# Side-chain changes in a minibinder against a HicB-like antitoxin

The target is the HicB-like antitoxin of toxin-antitoxin system domain-containing protein from Paenibacillus.

Target sequence: MLAAPLNTTNFLKGMMIMTALKLQILFEEDKAEGNVSAYIPVFRLGVLGDTLEEARANAIDLVQAELEIAKQQGRAIPKDTAIIETICFDDVVAQK

Starting minibinder sequence: DLLVSSKQVGDFLFEIRVRRDDDGKISKIIVYFINLKTGIRVAIAKRNFYKDASGKRVMEKWNAKFNIKDEKVKKAAYEMIKEADRISHQ

Predicted starting complex, target first:
Amino acid sequence: MLAAPLNTTNFLKGMMIMTALKLQILFEEDKAEGNVSAYIPVFRLGVLGDTLEEARANAIDLVQAELEIAKQQGRAIPKDTAIIETICFDDVVAQK
Amino acid sequence: DLLVSSKQVGDFLFEIRVRRDDDGKISKIIVYFINLKTGIRVAIAKRNFYKDASGKRVMEKWNAKFNIKDEKVKKAAYEMIKEADRISHQ
Repeated sequence: MLAAPLNTTNFLKGMMIMTALKLQILFEEDKAEGNVSAYIPVFRLGVLGDTLEEARANAIDLVQAELEIAKQQGRAIPKDTAIIETICFDDVVAQK
Repeated sequence: DLLVSSKQVGDFLFEIRVRRDDDGKISKIIVYFINLKTGIRVAIAKRNFYKDASGKRVMEKWNAKFNIKDEKVKKAAYEMIKEADRISHQ
């Protein structure tokens, strides 16, 4: 969900589309096993699905459960500090 | 979520956790498989309950998937999923 027009009409901060929680989910296809994994670094949580669509749905469901648990326990959600980068190795590998 | 059952096999821990609705009935069951050395946990099975349009309580089928290679640990996973299934029928 994108937090679109949030800042100049500040009377609605209680009503404003709240700061959307953004977190990263890593999907990986395992062709040998015929499944897809989803890993959520902020929760150190993994889940499988038969397809990317199923793995995504399972991950979303489990994140929602984790958020409910944190709310019930009065815990803050850890900040997602994971970084995923794409690195071109034709230059990097040549530089030992 | 309430921890209902757990079992440790070597460096791995299995947990059955349930969530209950306001009526005290189970709304979700999750079986977690946890690597105690890394702290990484994997949801290897889950089952949801909801009310349909007519108000009837519906139990979803198990969504159960895992890739455990060690036979002793895999057997424990199946045993925990069986226990979670019994709990879901209470």

All structures and outcomes described here are computational predictions, and none has been measured experimentally.

## Round 1: K65F

K65F, in the binder's sixth strand, is computed to be unfavorable against the starting design. A flexible, positively charged side chain becomes an aromatic ring, but neither version can be placed reliably on the target, so contacts cannot explain the result. The start remains the working design.

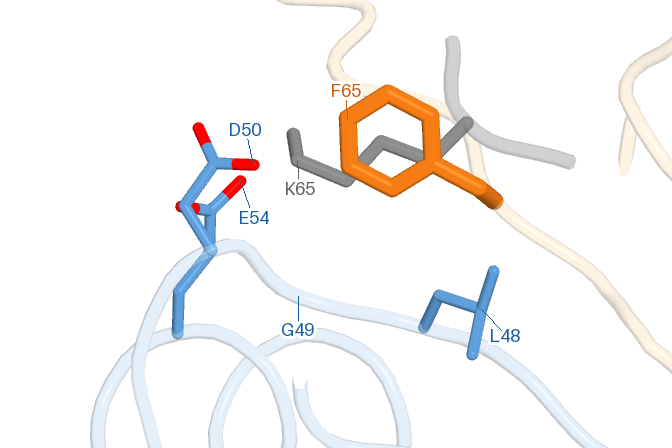
K65F is shown with the old side chain in gray, the new one in orange, and target Leu48, Gly49, Asp50 and Glu54 in blue. These views use one predicted model apiece and draw its polar contacts as dashes; only those that persist from model to model count as bonds in the text.

## Round 2: D1E

The D1E variant is inferior by the score and is set aside. The mutation keeps the negative charge in the binder's N-terminal loop and adds one methylene. The binding mode is uncertain before and after.

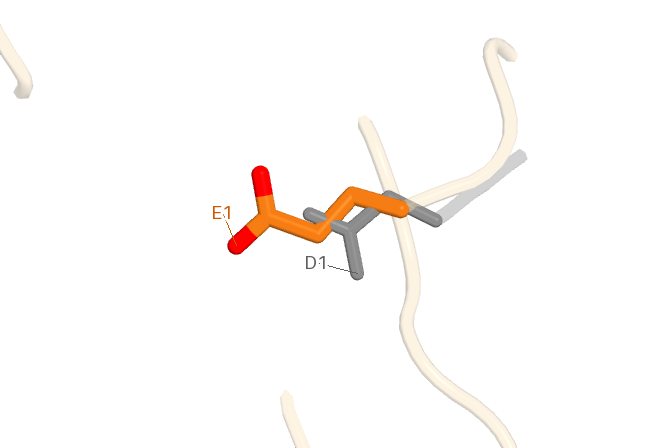
D1E is shown with the old binder laid onto the new pose and no target residue close enough to draw.

## Round 3: R19T

In the binder's second strand, R19T is computed to be unfavorable and is dropped. Threonine generally suits a strand, though it lacks arginine's reach and charge. With no dependable complex, the cause stays open.

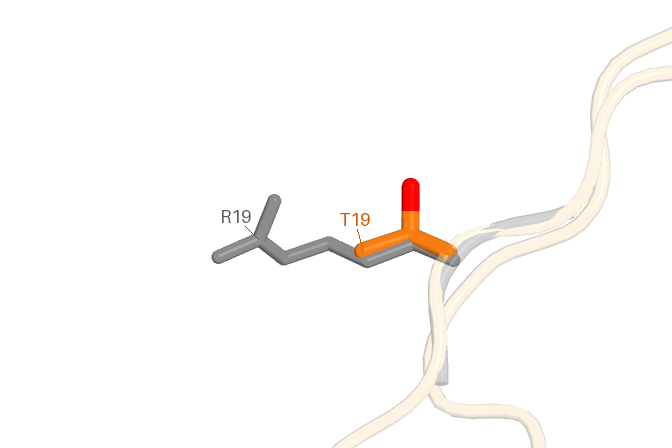
R19T appears with the old binder overlaid on the new pose and no target residue within drawing range.

## Round 4: A43Q

A43Q is inferior to the working design by the score. A methyl group in the binder's fourth strand becomes a longer, polar amide, and the docking remains unresolved. Alanine stays.

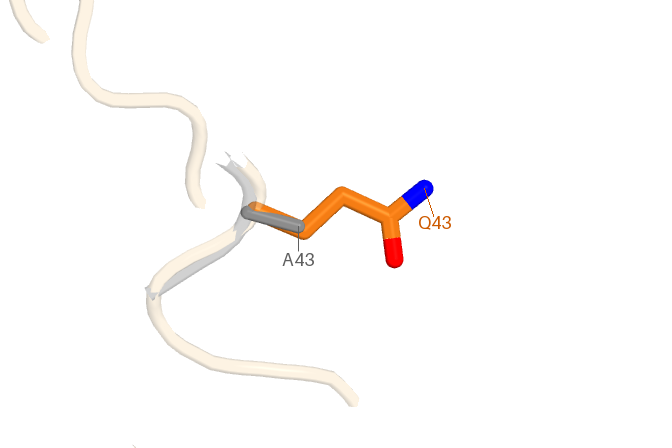
The A43Q close-up superposes the old binder on the new pose, with no target residue near enough to include.

## Round 5: I40Q

I40Q, also in the binder's fourth strand, is computed to be unfavorable and is discarded. It removes a branched hydrophobic residue that favors strands, but there are no trustworthy contacts to compare.

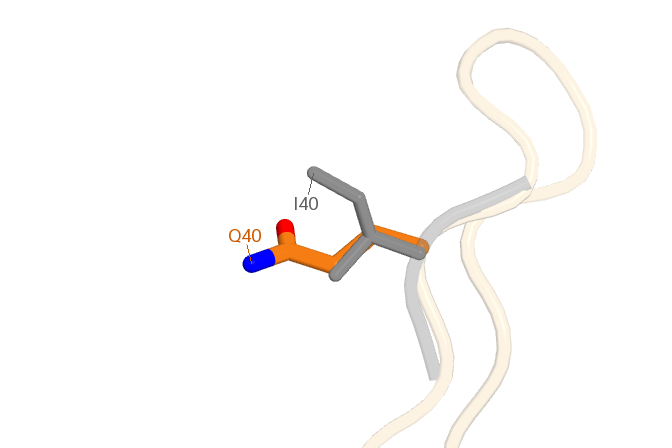
I40Q is drawn with the old binder fitted onto the new pose and no target residue nearby.

## Round 6: Y32R

By the score, Y32R is inferior, so tyrosine is retained. The mutation exchanges an aromatic ring in the binder's third strand for a long cationic chain. Neither design settles into a clear position on the target.

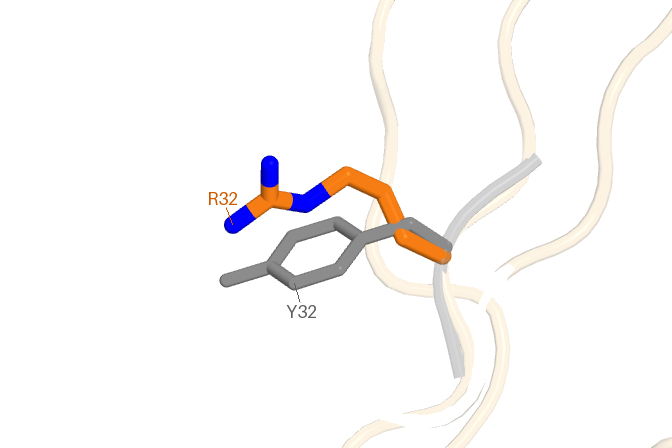
Y32R is shown with the old binder placed on the new pose and no target residue in range.

## Round 7: R19N

R19N is computed to be unfavorable and is not kept. Like threonine, asparagine puts a short, neutral, polar group at binder position 19, and it too leaves the interface undefined.

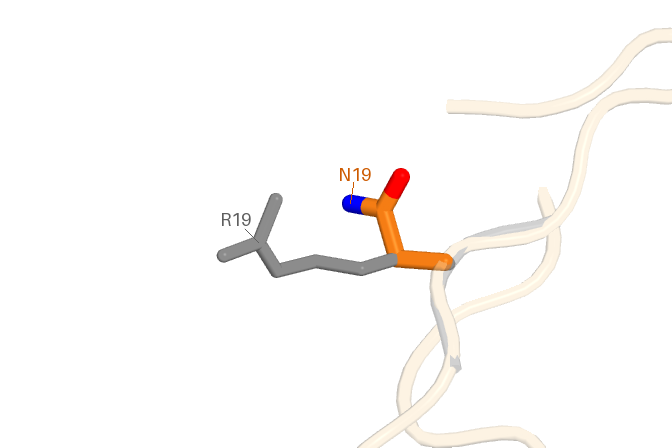
The R19N view overlays the old binder on the new pose, with no target residue close enough to show.

## Round 8: A43I

The A43I variant is inferior by the score. Both a polar and a hydrophobic enlargement of binder Ala43 now fare worse, which may mean that space is limited, although no reliable complex confirms it. Alanine again stays.

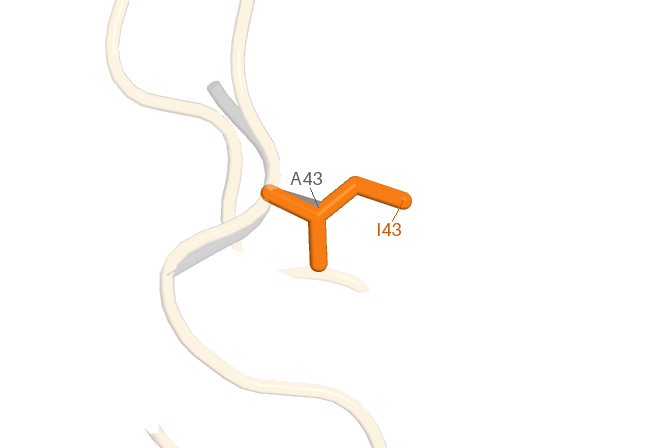
A43I appears with the old binder superposed on the new pose and no neighboring target residue to draw.

## Round 9: K46E

K46E, a charge reversal in the binder's fourth strand, is computed to be unfavorable. Placement on the target is too uncertain to blame any particular charge pair. The working design is still the starting sequence.

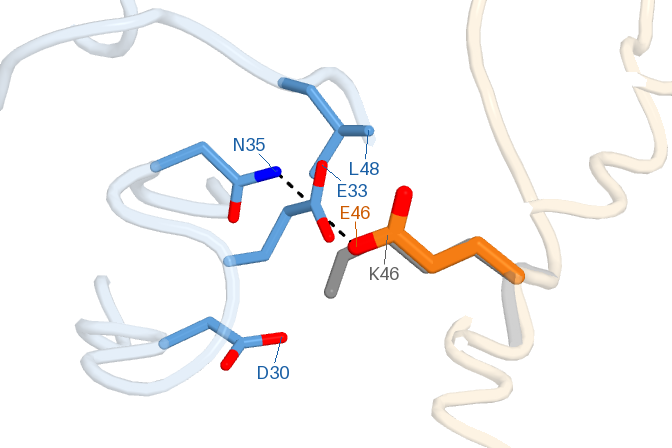
K46E is shown with target Asp30, Glu33, Asn35 and Leu48, the old binder laid onto the new pose.

## Round 10: V42L

V42L is far superior by the score and becomes the working design. With valine there is no dependable binding mode, whereas with leucine the binder's fourth strand pairs with a target strand, and Leu42 rests against target Gly46.

Glycine has no side chain, so it leaves room on the face of a sheet. Leucine reaches one carbon farther than valine and plausibly covers that space better, helping to hold the two strands in register.

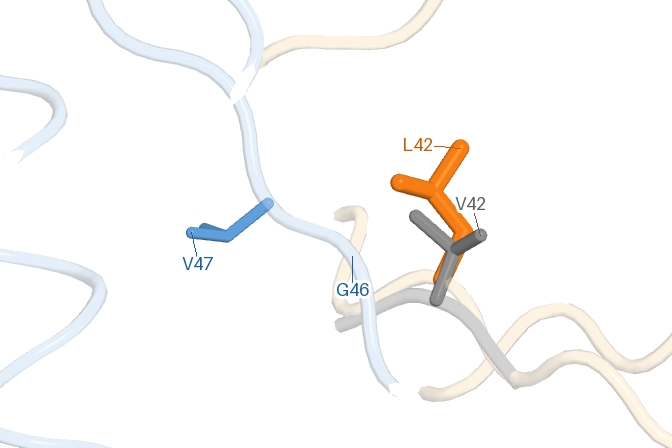
V42L is shown beside target Gly46 and Val47.

## Round 11: R41K

Against the new working design, R41K is computed to be strongly unfavorable and is rejected. Binder Arg41 makes main-chain hydrogen bonds with target Arg44 and Gly46. It also hydrogen-bonds to the backbone of target Phe43, lies against Leu45 and forms a salt bridge with Glu66.

With lysine, the complex is no longer well defined. The charge is unchanged, so the likely loss is the flat guanidinium group, which can donate hydrogen bonds across a wider span than a single amine.

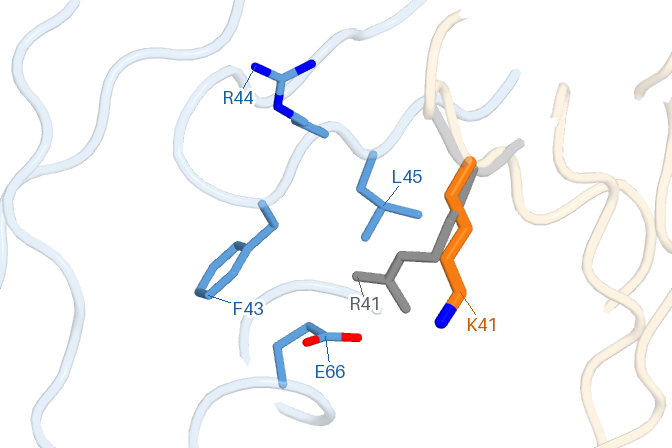
R41K is shown with target Phe43, Arg44, Leu45 and Glu66, the variant laid onto the earlier design's pose.

## Round 12: I40E

I40E is far inferior by the score, and isoleucine stays. Binder Ile40 only grazes target Tyr39 and Arg44, yet glutamate leaves the docking uncertain. Such light contacts do not explain so large a drop. Since glutamine also fares worse in the starting background, isoleucine may serve mainly to support the binder's own strand.

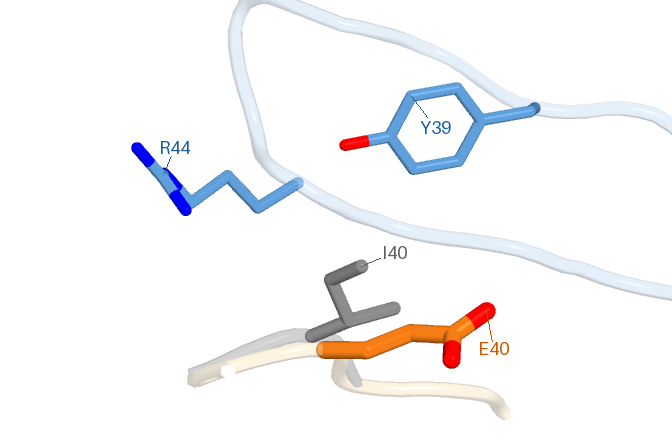
I40E appears near target Tyr39 and Arg44, with the variant overlaid on the earlier pose.

## Round 13: K46Q

The K46Q mutation is computed to be highly unfavorable and is dropped. Binder Lys46 lies against target Asn58, hydrogen-bonds to it and forms a salt bridge with Asp61 on the same helix. The glutamine variant has no reliable placement. An amide can hydrogen-bond but cannot supply the ion pair, so positive charge probably matters, in keeping with the earlier K46E result.

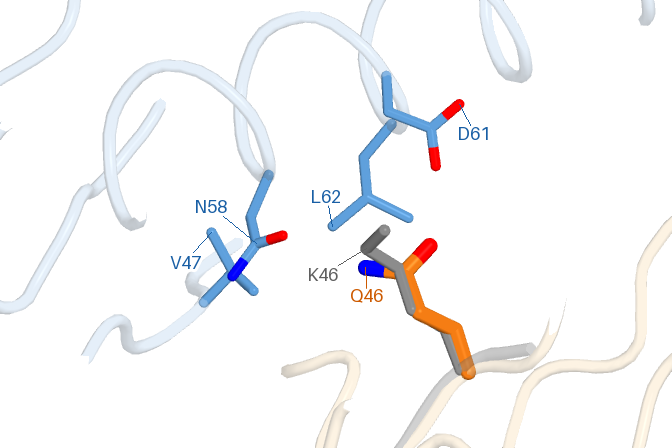
K46Q is drawn with target Val47, Asn58, Asp61 and Leu62, the variant superposed on the earlier pose.

## Round 14: N63R

By the score, N63R is far inferior, leaving the working design unchanged. Asn63, in the binder's sixth strand, hydrogen-bonds to target Glu54 and Asn58. Arginine loses both bonds and merely brushes Asn58. Although a positive charge might seem suited to Glu54, the short amide apparently fits a spacing that the longer chain cannot.

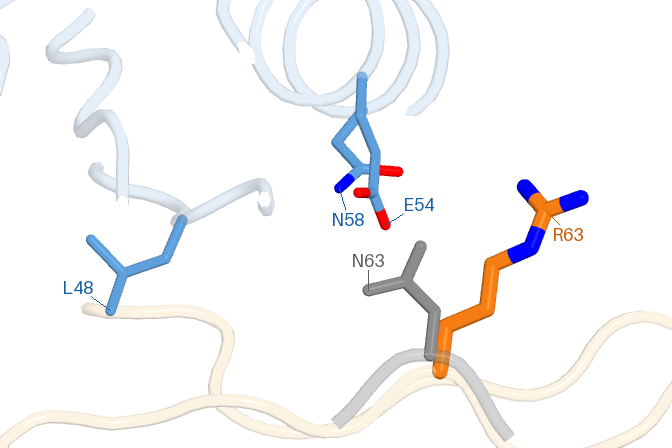
N63R is shown with target Leu48, Glu54 and Asn58.

## Round 15: R19L

R19L is computed to be strongly favorable and joins V42L in the working design. Binder Arg19 hydrogen-bonds to the backbone of target Ala65 and lies against Glu68, with which it forms a salt bridge. Leucine gives up those polar bonds and nestles against both residues. Elsewhere, binder Tyr32 gains a hydrogen bond to target Glu66, and binder Lys46 gains contact with target Leu62.

A compact hydrophobic group may let this helix seat better against the binder's sheet. Threonine and asparagine also remove the arginine without benefit, which suggests that nonpolar packing matters, though both are tested without Leu42.

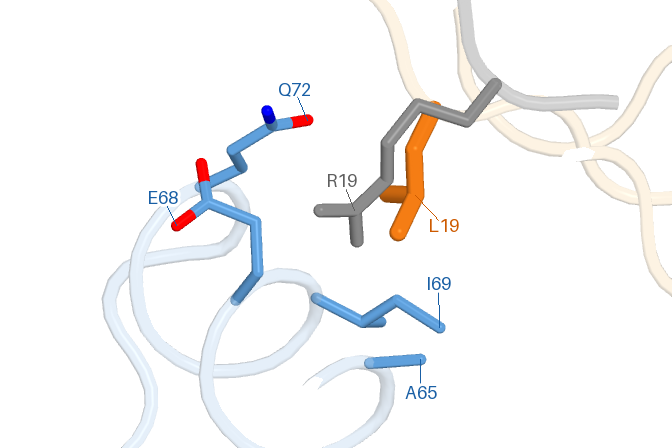
R19L is shown beside target Ala65, Glu68, Ile69 and Gln72.

## Round 16: A43S

A43S is far inferior to the working design by the score and is not adopted. Binder Ala43 pairs through its backbone with target Gly46 and sits against target Leu62. With serine, the binding mode becomes uncertain, perhaps because a hydroxyl is costly to bury beside leucine. Together with the glutamine and isoleucine results, this suggests a site for something both small and nonpolar.

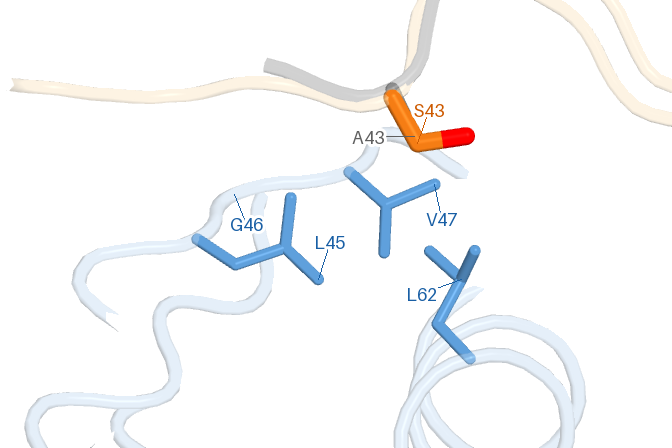
A43S is shown with target Leu45, Gly46, Val47 and Leu62, the variant laid onto the earlier pose.

## The best design

The best variant in the series is R19L/V42L. It is far superior to the start by the score, and its interface is predicted with confidence.

Final sequence: DLLVSSKQVGDFLFEIRVLRDDDGKISKIIVYFINLKTGIRLAIAKRNFYKDASGKRVMEKWNAKFNIKDEKVKKAAYEMIKEADRISHQ

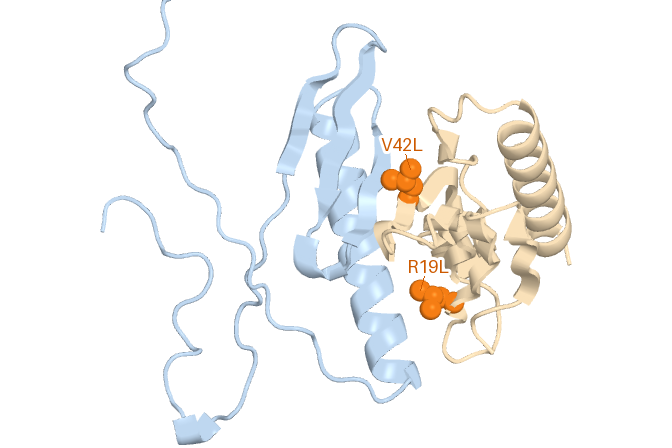
The whole final complex shows the target in pale blue, the binder in pale orange and the R19L/V42L side chains as orange spheres.

## What this target wants from a binder

The predictions favor a binder strand that pairs with the target backbone at Arg44 and Gly46. Three consecutive binder residues form its center: Arg41 bonds to target Phe43 and Glu66, Leu42 covers target Gly46, and the small Ala43 fits against target Leu62.

Along the target's helix, they favor hydrophobic packing near one end and well-matched polar groups toward the other. Binder Leu19 meets target Ala65 and Glu68, while binder Tyr32 bonds to target Glu66. Binder Lys46 supplies a positive charge for target Asp61, and binder Asn63 a short amide for target Glu54 and Asn58. Further modelled salt bridges join binder Lys28, Lys65 and Lys69 to target Asp61, Glu54 and Glu33, respectively, though no round tests them in a well-defined complex.

On the binder, the predictions argue against lysine at position 41, valine at 42, bulk or polarity at 43, polar replacements for Ile40, loss of the positive charge at 46, and arginine at 63. Around the paired strands, even conservative mutations have large computed effects, so side-chain shape deserves as much attention as chemical class.